Student: The target is an MmcQ/YjbR family DNA-binding protein: MHIEEYRDYCLSFPHTSEEFPFDEKTLVFKVAGKMFALTDVEEFGRVNLKCDPEEAIQLREQFPAVTAGYHMSKKHWNTVEVNGGVSDELIREWIKDSYDLVVQSLTKKLRGELGL

The starting nanobody, numbered sequentially along its chain, is: EVQLLESGGGLVQPGGSLRLSCAASGFTFNEYLMSWVRQAPGKGPEWVSGIEEDGSYTYYARSVKGRFTISRDNSKNTLYLQMNSLRAEDTAVYYCARAPGLDELQEENLNRAYRGQGTLVTVSS

This is the structural model for those sequences.
């Protein structure tokens, strides 16, 4: 997976945006203002995705390419090595799972207003 | 018991400088990303700056980049913020905050961060 494919897929979901909130290299994808994905645009090789805490542990045990979130809350985030032995289709599934998890965390009112 | 004690605040003229300190205890300081968060009167908390566990990388809000410098001394369990070229809009209570990662720097998480009592910085002519 290339960075352009990652970026395009993250932005394909409703009400998403991208920004550099912390520095000039950390590209963050948000839904309704909340982070669901990020990567380093200077050295693309890893992506950070939000994950259910129990599933995050299971994925780290199952996939060598999946580790505890690098510079993220380890409970809620995984780091995935792109081109690290997992398919692009599986990475896309995990991106969608992260997006859905964040959408589920929004208030009922906000979800209603956004059609989510 | 996690304890964070901020100091170094005060009254300063625009264009002036201050150095804030934060003494940390009750946790393994060098295992955490640390940050500064500020809260102006009548406003919500705003993230200012962050620094990685070993001090090798720093993060800044756009509003302070180039003017503020975050640093840490893991041997003394102390976090610092050097503030230069201060402006009236920098007036706030400044809090030292412990964060397990960059996701905890989002606005909705700042009210739940482990932070100290704060130190007041007033920038006024």
């Amino acid at each position: 997976m290339h960075i352009e494919e990652y970026r395009d897929y993250c932005l394909s979901f409703p009400h998403t945006s991208e920004e550099f909130p912390f520095d000039e290299k950390t590209l963050v994808f948000k839904v309704a203002g909340k982070m669901f994905a990020l990567t380093d645009v200077e050295e693309f090789g890893r992506v950070n995705l939000k994950c259910d805490p129990e599933e995050a542990i299971q994925l780290r045990e199952q996939f060598p390419a999946v580790t505890a979130g690098y510079h993220m809350s380890k409970k809620h985030w995984n780091t995935v090595e792109v081109n690290g032995g997992v398919s692009d289709e599986l990475i896309r599934e995990w991106i969608k799972d992260s997006y859905d998890l964040v959408v589920q965390s929004l208030t009922k009112k906000l979800r209603g207003e956004l059609g989510l | 018991e996690v304890q964070l004690l901020e100091s170094g605040g005060g009254l300063v003229q625009p264009g002036g400088s201050l150095r804030l300190s934060c003494a940390a205890s009750g946790f393994t300081f060098n295992e955490y990303l640390m940050s500064w968060v500020r809260q102006a009167p009548g406003k919500g908390p705003e993230w200012v700056s962050g620094i990685e566990e070993d001090g090798s990388y720093t993060y800044y809000a756009r509003s302070v980049k180039g003017r503020f410098t975050i640093s840490r001394d893991n041997s003394k369990n102390t976090l610092y913020l050097q503030m230069n070229s201060l402006r009236a809009e920098d007036t706030a209570v400044y809090y030292c905050a412990r964060a397990p990662g960059l996701d905890e720097l989002q606005e909705e998480n700042l009210n739940r961060a482990y932070r100290g009592q704060g130190t007041l910085v007033t920038v006024s002519s």

Tutor: Every structure here is modelled, and every effect on binding is a prediction, not a measurement.

Student: The first candidate carries the binder mutation P100G. Is its effect on affinity enhancing, neutral or detrimental?

Tutor: Enhancing, by prediction, so it becomes the parent for the next mutation. Proline and glycine at this CDR3 position both only graze the target's M72 and S73, so contacts don't explain the gain. Glycine may let the loop adopt a shape that proline's ring restricts.

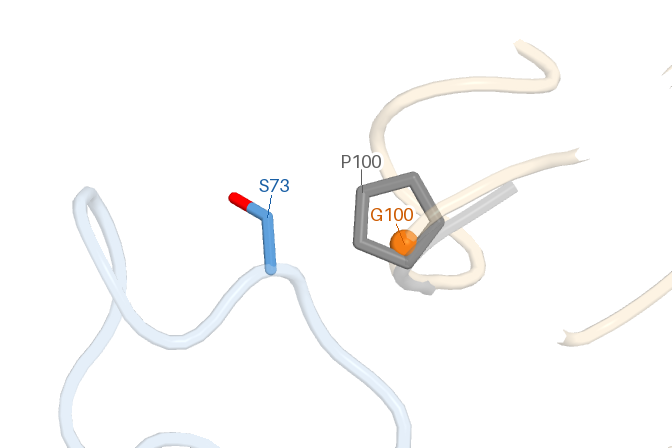
P100G beside target S73, with the old side chain gray, the new one orange and the target's residues blue. Throughout, dashed lines are the polar contacts of just the one model drawn; only those that persist from model to model count as bonds in the text.

Student: How's binding affected by E52I?

Tutor: Positively, the prediction says, and the mutation is kept. In CDR2, glutamate lies against the target's H71 and hydrogen-bonds to it. Isoleucine keeps the packing, while the binder's Y59 now hydrogen-bonds to that histidine instead. A nonpolar neighbour may suit the ring better than a charged one.

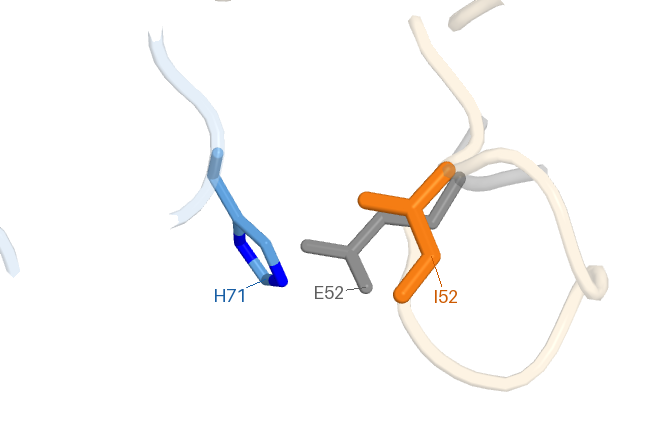
E52I beside target H71.

Student: Does G101M strengthen or weaken the complex with the target?

Tutor: It is predicted to weaken it greatly, so the parent stays. This CDR3 glycine only brushes the target's H71, M72 and S73. Methionine presses against them, but the binder loses the hydrogen bonds from its Y59 to target H71 and from its D103 to target S73 and W77. The added bulk probably pushes those partners out of alignment.

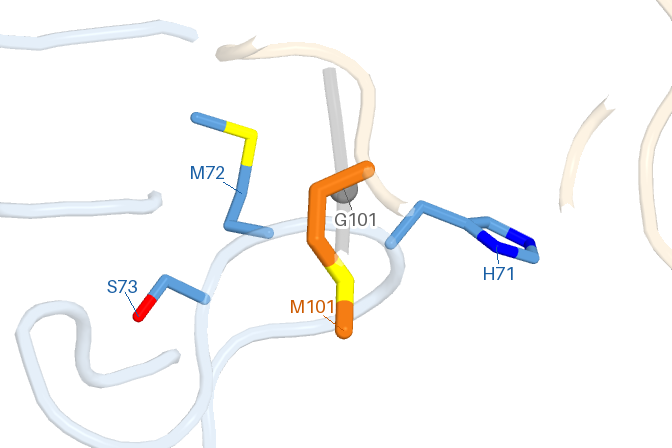
G101M with target H71, M72 and S73.

Student: How would you classify Y59N: enhancing, neutral or detrimental?

Tutor: Strongly detrimental to predicted affinity, and it is dropped. The CDR2 tyrosine rests against the target's F22 and D23 and hydrogen-bonds to H71. With asparagine, the binder has no reliable placement, so its contacts can't be described. Presumably the short amide replaces neither the ring's surface nor its reach.

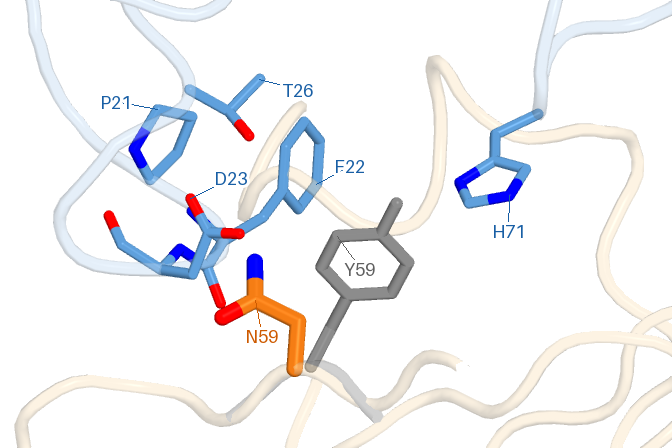
Y59N laid onto the parent's pose, with target P21, F22, D23, T26 and H71.

Student: What does L102W do to binding?

Tutor: It sharply lowers predicted binding, so leucine stays. In CDR3, L102 nestles against the target's F22, H71 and M72, with a backbone-to-backbone hydrogen bond to H71. Tryptophan keeps all that and reaches target T26 and L38 too, but the binder's Y59 loses its packing with target D23 and its bond to H71. The larger ring seems to gain contact at a neighbour's expense.

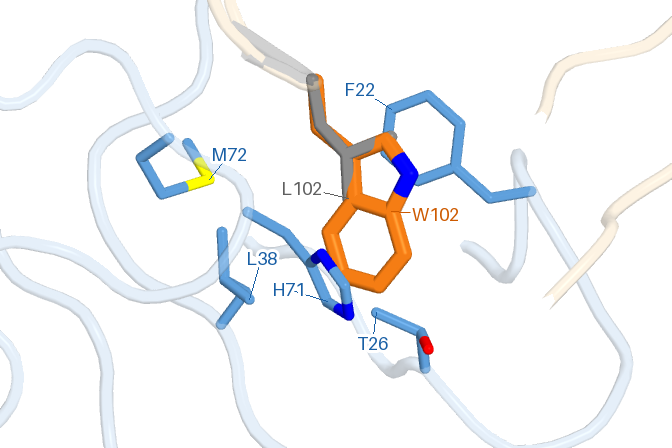
L102W with target F22, T26, L38, H71 and M72.

Student: Does L102V make the complex stronger or weaker?

Tutor: Much weaker, as modelled, and the parent is unchanged. Valine still meets the target's F22 but loses H71 and M72, including the backbone hydrogen bond. The salt bridge from binder K65 to target E24 also goes. Taken with tryptophan, this suggests a site fitted to leucine's size and shape.

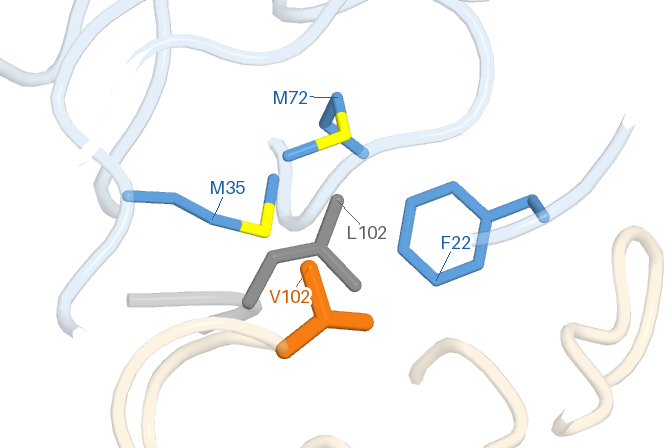
L102V, with the parent laid onto the new pose, beside target F22, M35 and M72.

Student: Is D103G enhancing, neutral or detrimental for affinity?

Tutor: Highly detrimental in the prediction, so it isn't kept. This CDR3 aspartate sits against the target's M72, S73 and W77, hydrogen-bonding to W77 and to S73, including its backbone. The glycine candidate can't be placed with confidence. Removing the carboxylate probably removes an anchor for the loop.

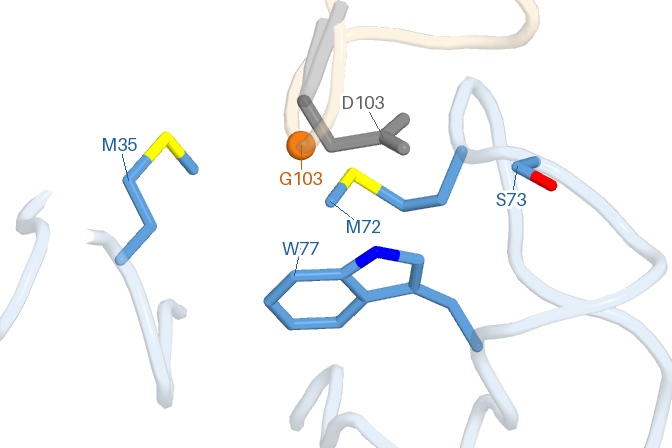
D103G with target M35, M72, S73 and W77.

Student: How's binding affected by I52S?

Tutor: Negatively, by prediction, so isoleucine remains. Serine still contacts the target's H71. The binder's Y57 now leans on that histidine too, but loses its hydrogen bond to target D23. Since isoleucine outranks both glutamate and serine, hydrophobic bulk appears useful here.

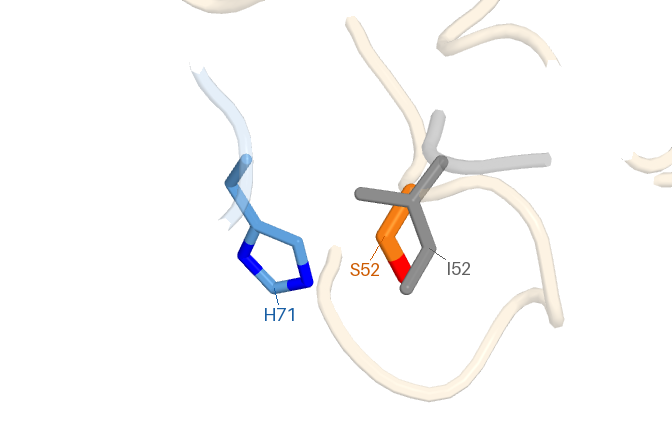
I52S beside target H71.

Student: Does D103Y strengthen or weaken the complex?

Tutor: It weakens the modelled complex severely, and aspartate stays. No trustworthy arrangement emerges for this candidate. Tyrosine can form hydrogen bonds, but its long, neutral side chain probably can't reproduce those that aspartate makes with the target's S73 and W77.

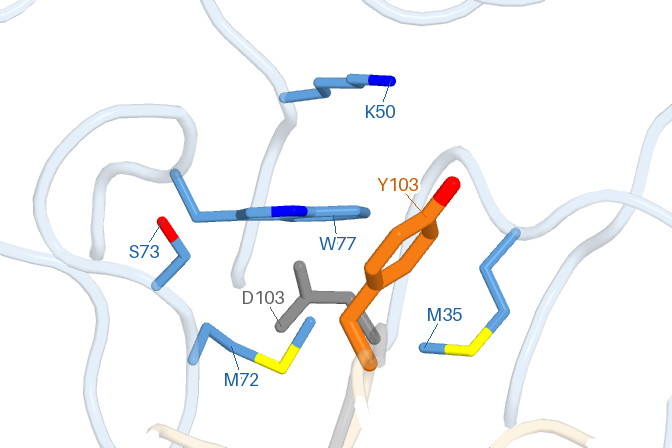
D103Y with target M35, K50, M72, S73 and W77.

Student: Where does Y57V fall: enhancing, neutral or detrimental?

Tutor: Detrimental to computed affinity, so it is set aside. This CDR2 tyrosine hydrogen-bonds to the target's D23 and lies along K25. Valine does neither and only skims target H71. It has no hydroxyl and is likely too short to reach the loop bearing D23 and K25.

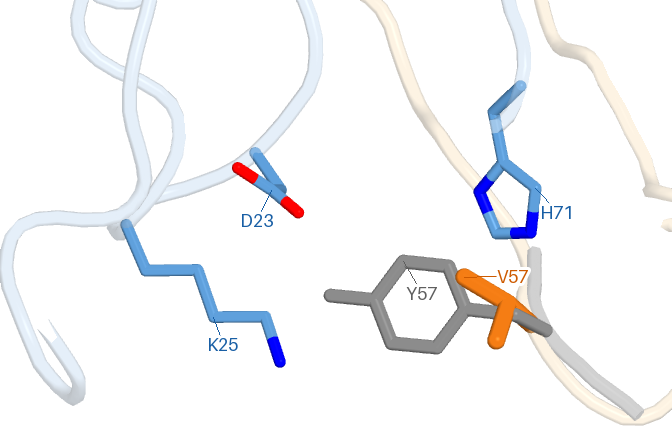
Y57V with target D23, K25 and H71.

Student: And how does binding respond to Y57T?

Tutor: It is expected to fall, so the parent keeps tyrosine. Like valine, threonine gives up the target's D23 and K25 for a glancing contact with H71. It does have a hydroxyl, which suggests that the group helps only when held far enough from the backbone.

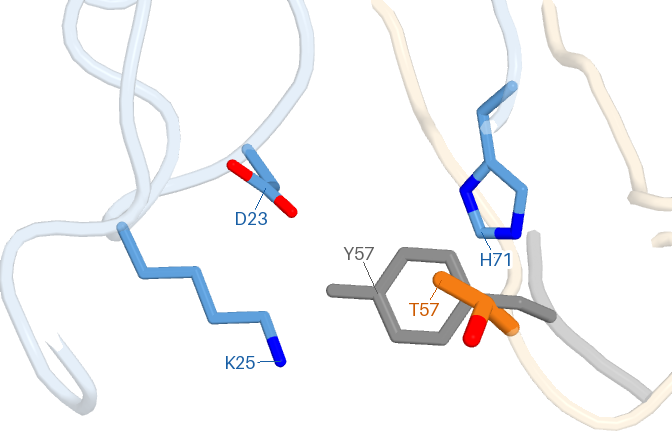
Y57T with target D23, K25 and H71.

Student: Is the complex stronger or weaker with Y59F?

Tutor: Weaker, by prediction, and the mutation is dropped. Phenylalanine preserves the packing against the target's F22 and D23, but lacks the hydroxyl that bonds to H71. The setback is smaller than with asparagine, which suggests that ring and hydroxyl both contribute.

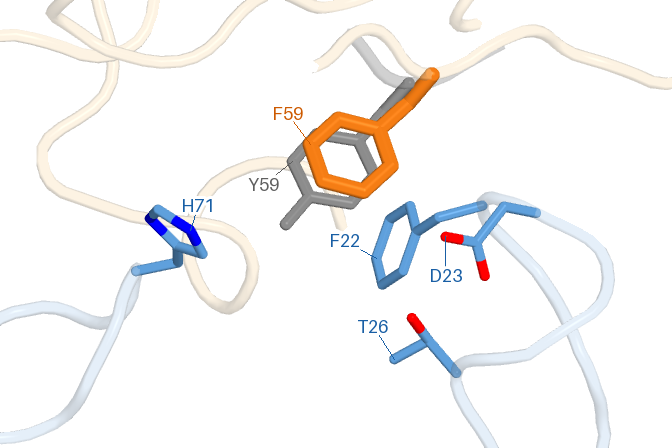
Y59F with target F22, D23, T26 and H71.

Student: How would you classify the effect of D103S on affinity?

Tutor: As strongly detrimental in the predictions, leaving the parent in place. How this candidate would sit on the target is uncertain. Serine is small and polar, but probably lacks the reach or charge that lets aspartate engage the target's S73 and W77.

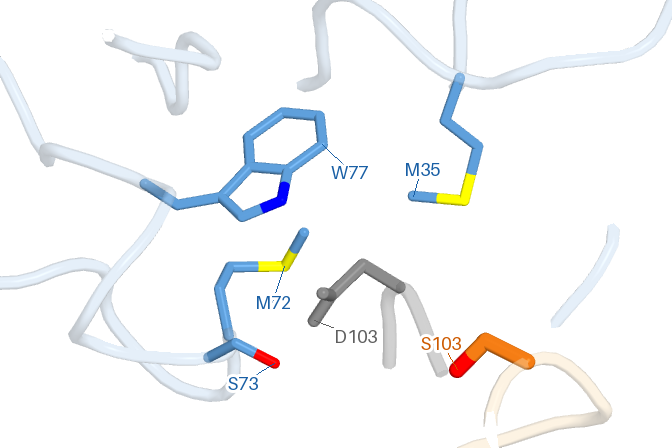
D103S laid onto the parent's pose, with target M35, M72, S73 and W77.

Student: How's binding affected by D103F?

Tutor: Very negatively, as computed, so aspartate is retained. Again there is no dependable binding geometry. Phenylalanine offers hydrophobic surface but can't replace the hydrogen bonds to the target's S73 and W77. With glycine, serine and tyrosine also faring badly, a compact carboxylate looks like the important feature.

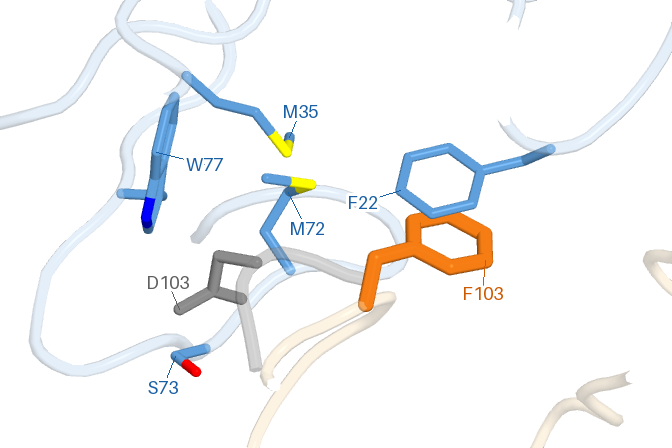
D103F laid onto the parent's pose, with target F22, M35, M72, S73 and W77.

Student: Does E104I strengthen or weaken the complex with the target?

Tutor: It is predicted to strengthen it, and this candidate becomes the parent. The CDR3 glutamate hardly meets the target's S73, and isoleucine has no consistent target contact, so the effect looks indirect. The binder's E107 gains a salt bridge to target K50 and contact with H76, and binder Q106 settles against target K34. In exchange, packing is lost between binder L102 and target M72, binder D103 and target W77, and binder L105 and target F22. The loop may be shifting into a more favorable arrangement.

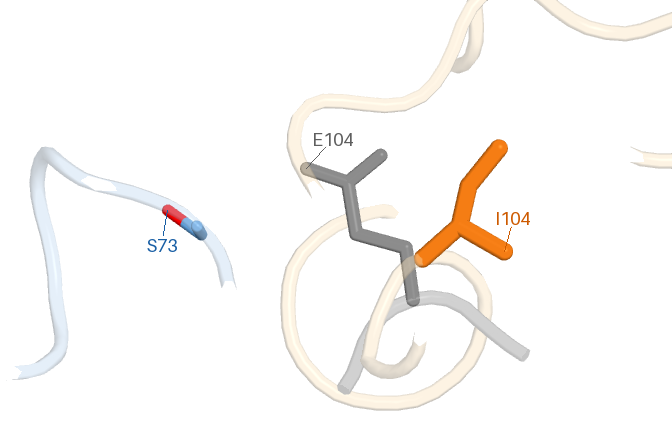
E104I beside target S73.

Student: Which design comes out best overall?

Tutor: The one combining P100G, E52I and E104I, predicted to bind far better than the start, with a confidently modelled interface: EVQLLESGGGLVQPGGSLRLSCAASGFTFNEYLMSWVRQAPGKGPEWVSGIIEDGSYTYYARSVKGRFTISRDNSKNTLYLQMNSLRAEDTAVYYCARAGGLDILQEENLNRAYRGQGTLVTVSS

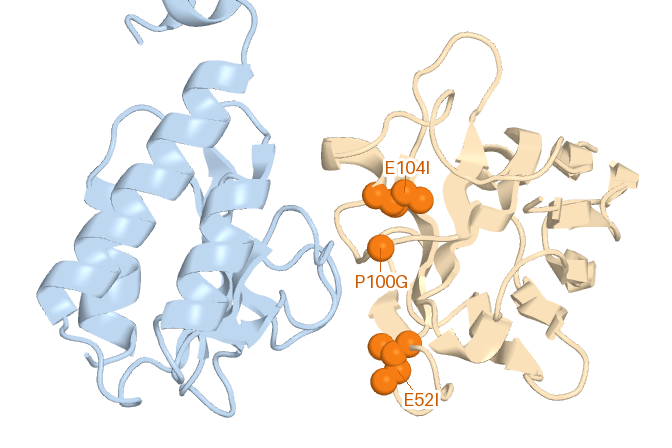
The whole final complex, with the target pale blue, the binder pale orange and the side chains that differ from the start as orange spheres.

Student: So what does this target want from a binder?

Tutor: The predictions favor a binder that holds the target's loops around F22 to K25 and H71 to S73, along with nearby W77. In the binder's CDR3, that means aspartate at 103 to hydrogen-bond with target S73 and W77, and leucine at 102 to cover target F22 while its backbone bonds to H71. Glycine is preferred at binder positions 100 and 101, and isoleucine over glutamate at 104, with Q106 and E107 extending the interface to the target's strand residues K34, M35 and K50.

In CDR2, they favor hydrophobic isoleucine at 52 beside target H71, and tyrosines at 57 and 59, whose rings provide packing and whose hydroxyls reach target D23 and H71 respectively. The binder's framework residues W47, Y60 and R62 also meet the target at F22 or F20, though no candidate varies them.

They disfavor added bulk at binder position 101, a larger or smaller side chain at 102, a polar one at 52, shortening either tyrosine, and every replacement tried for D103. Extra contact is a poor trade in these models when it displaces the hydrogen bonds of the binder's Y59 or D103.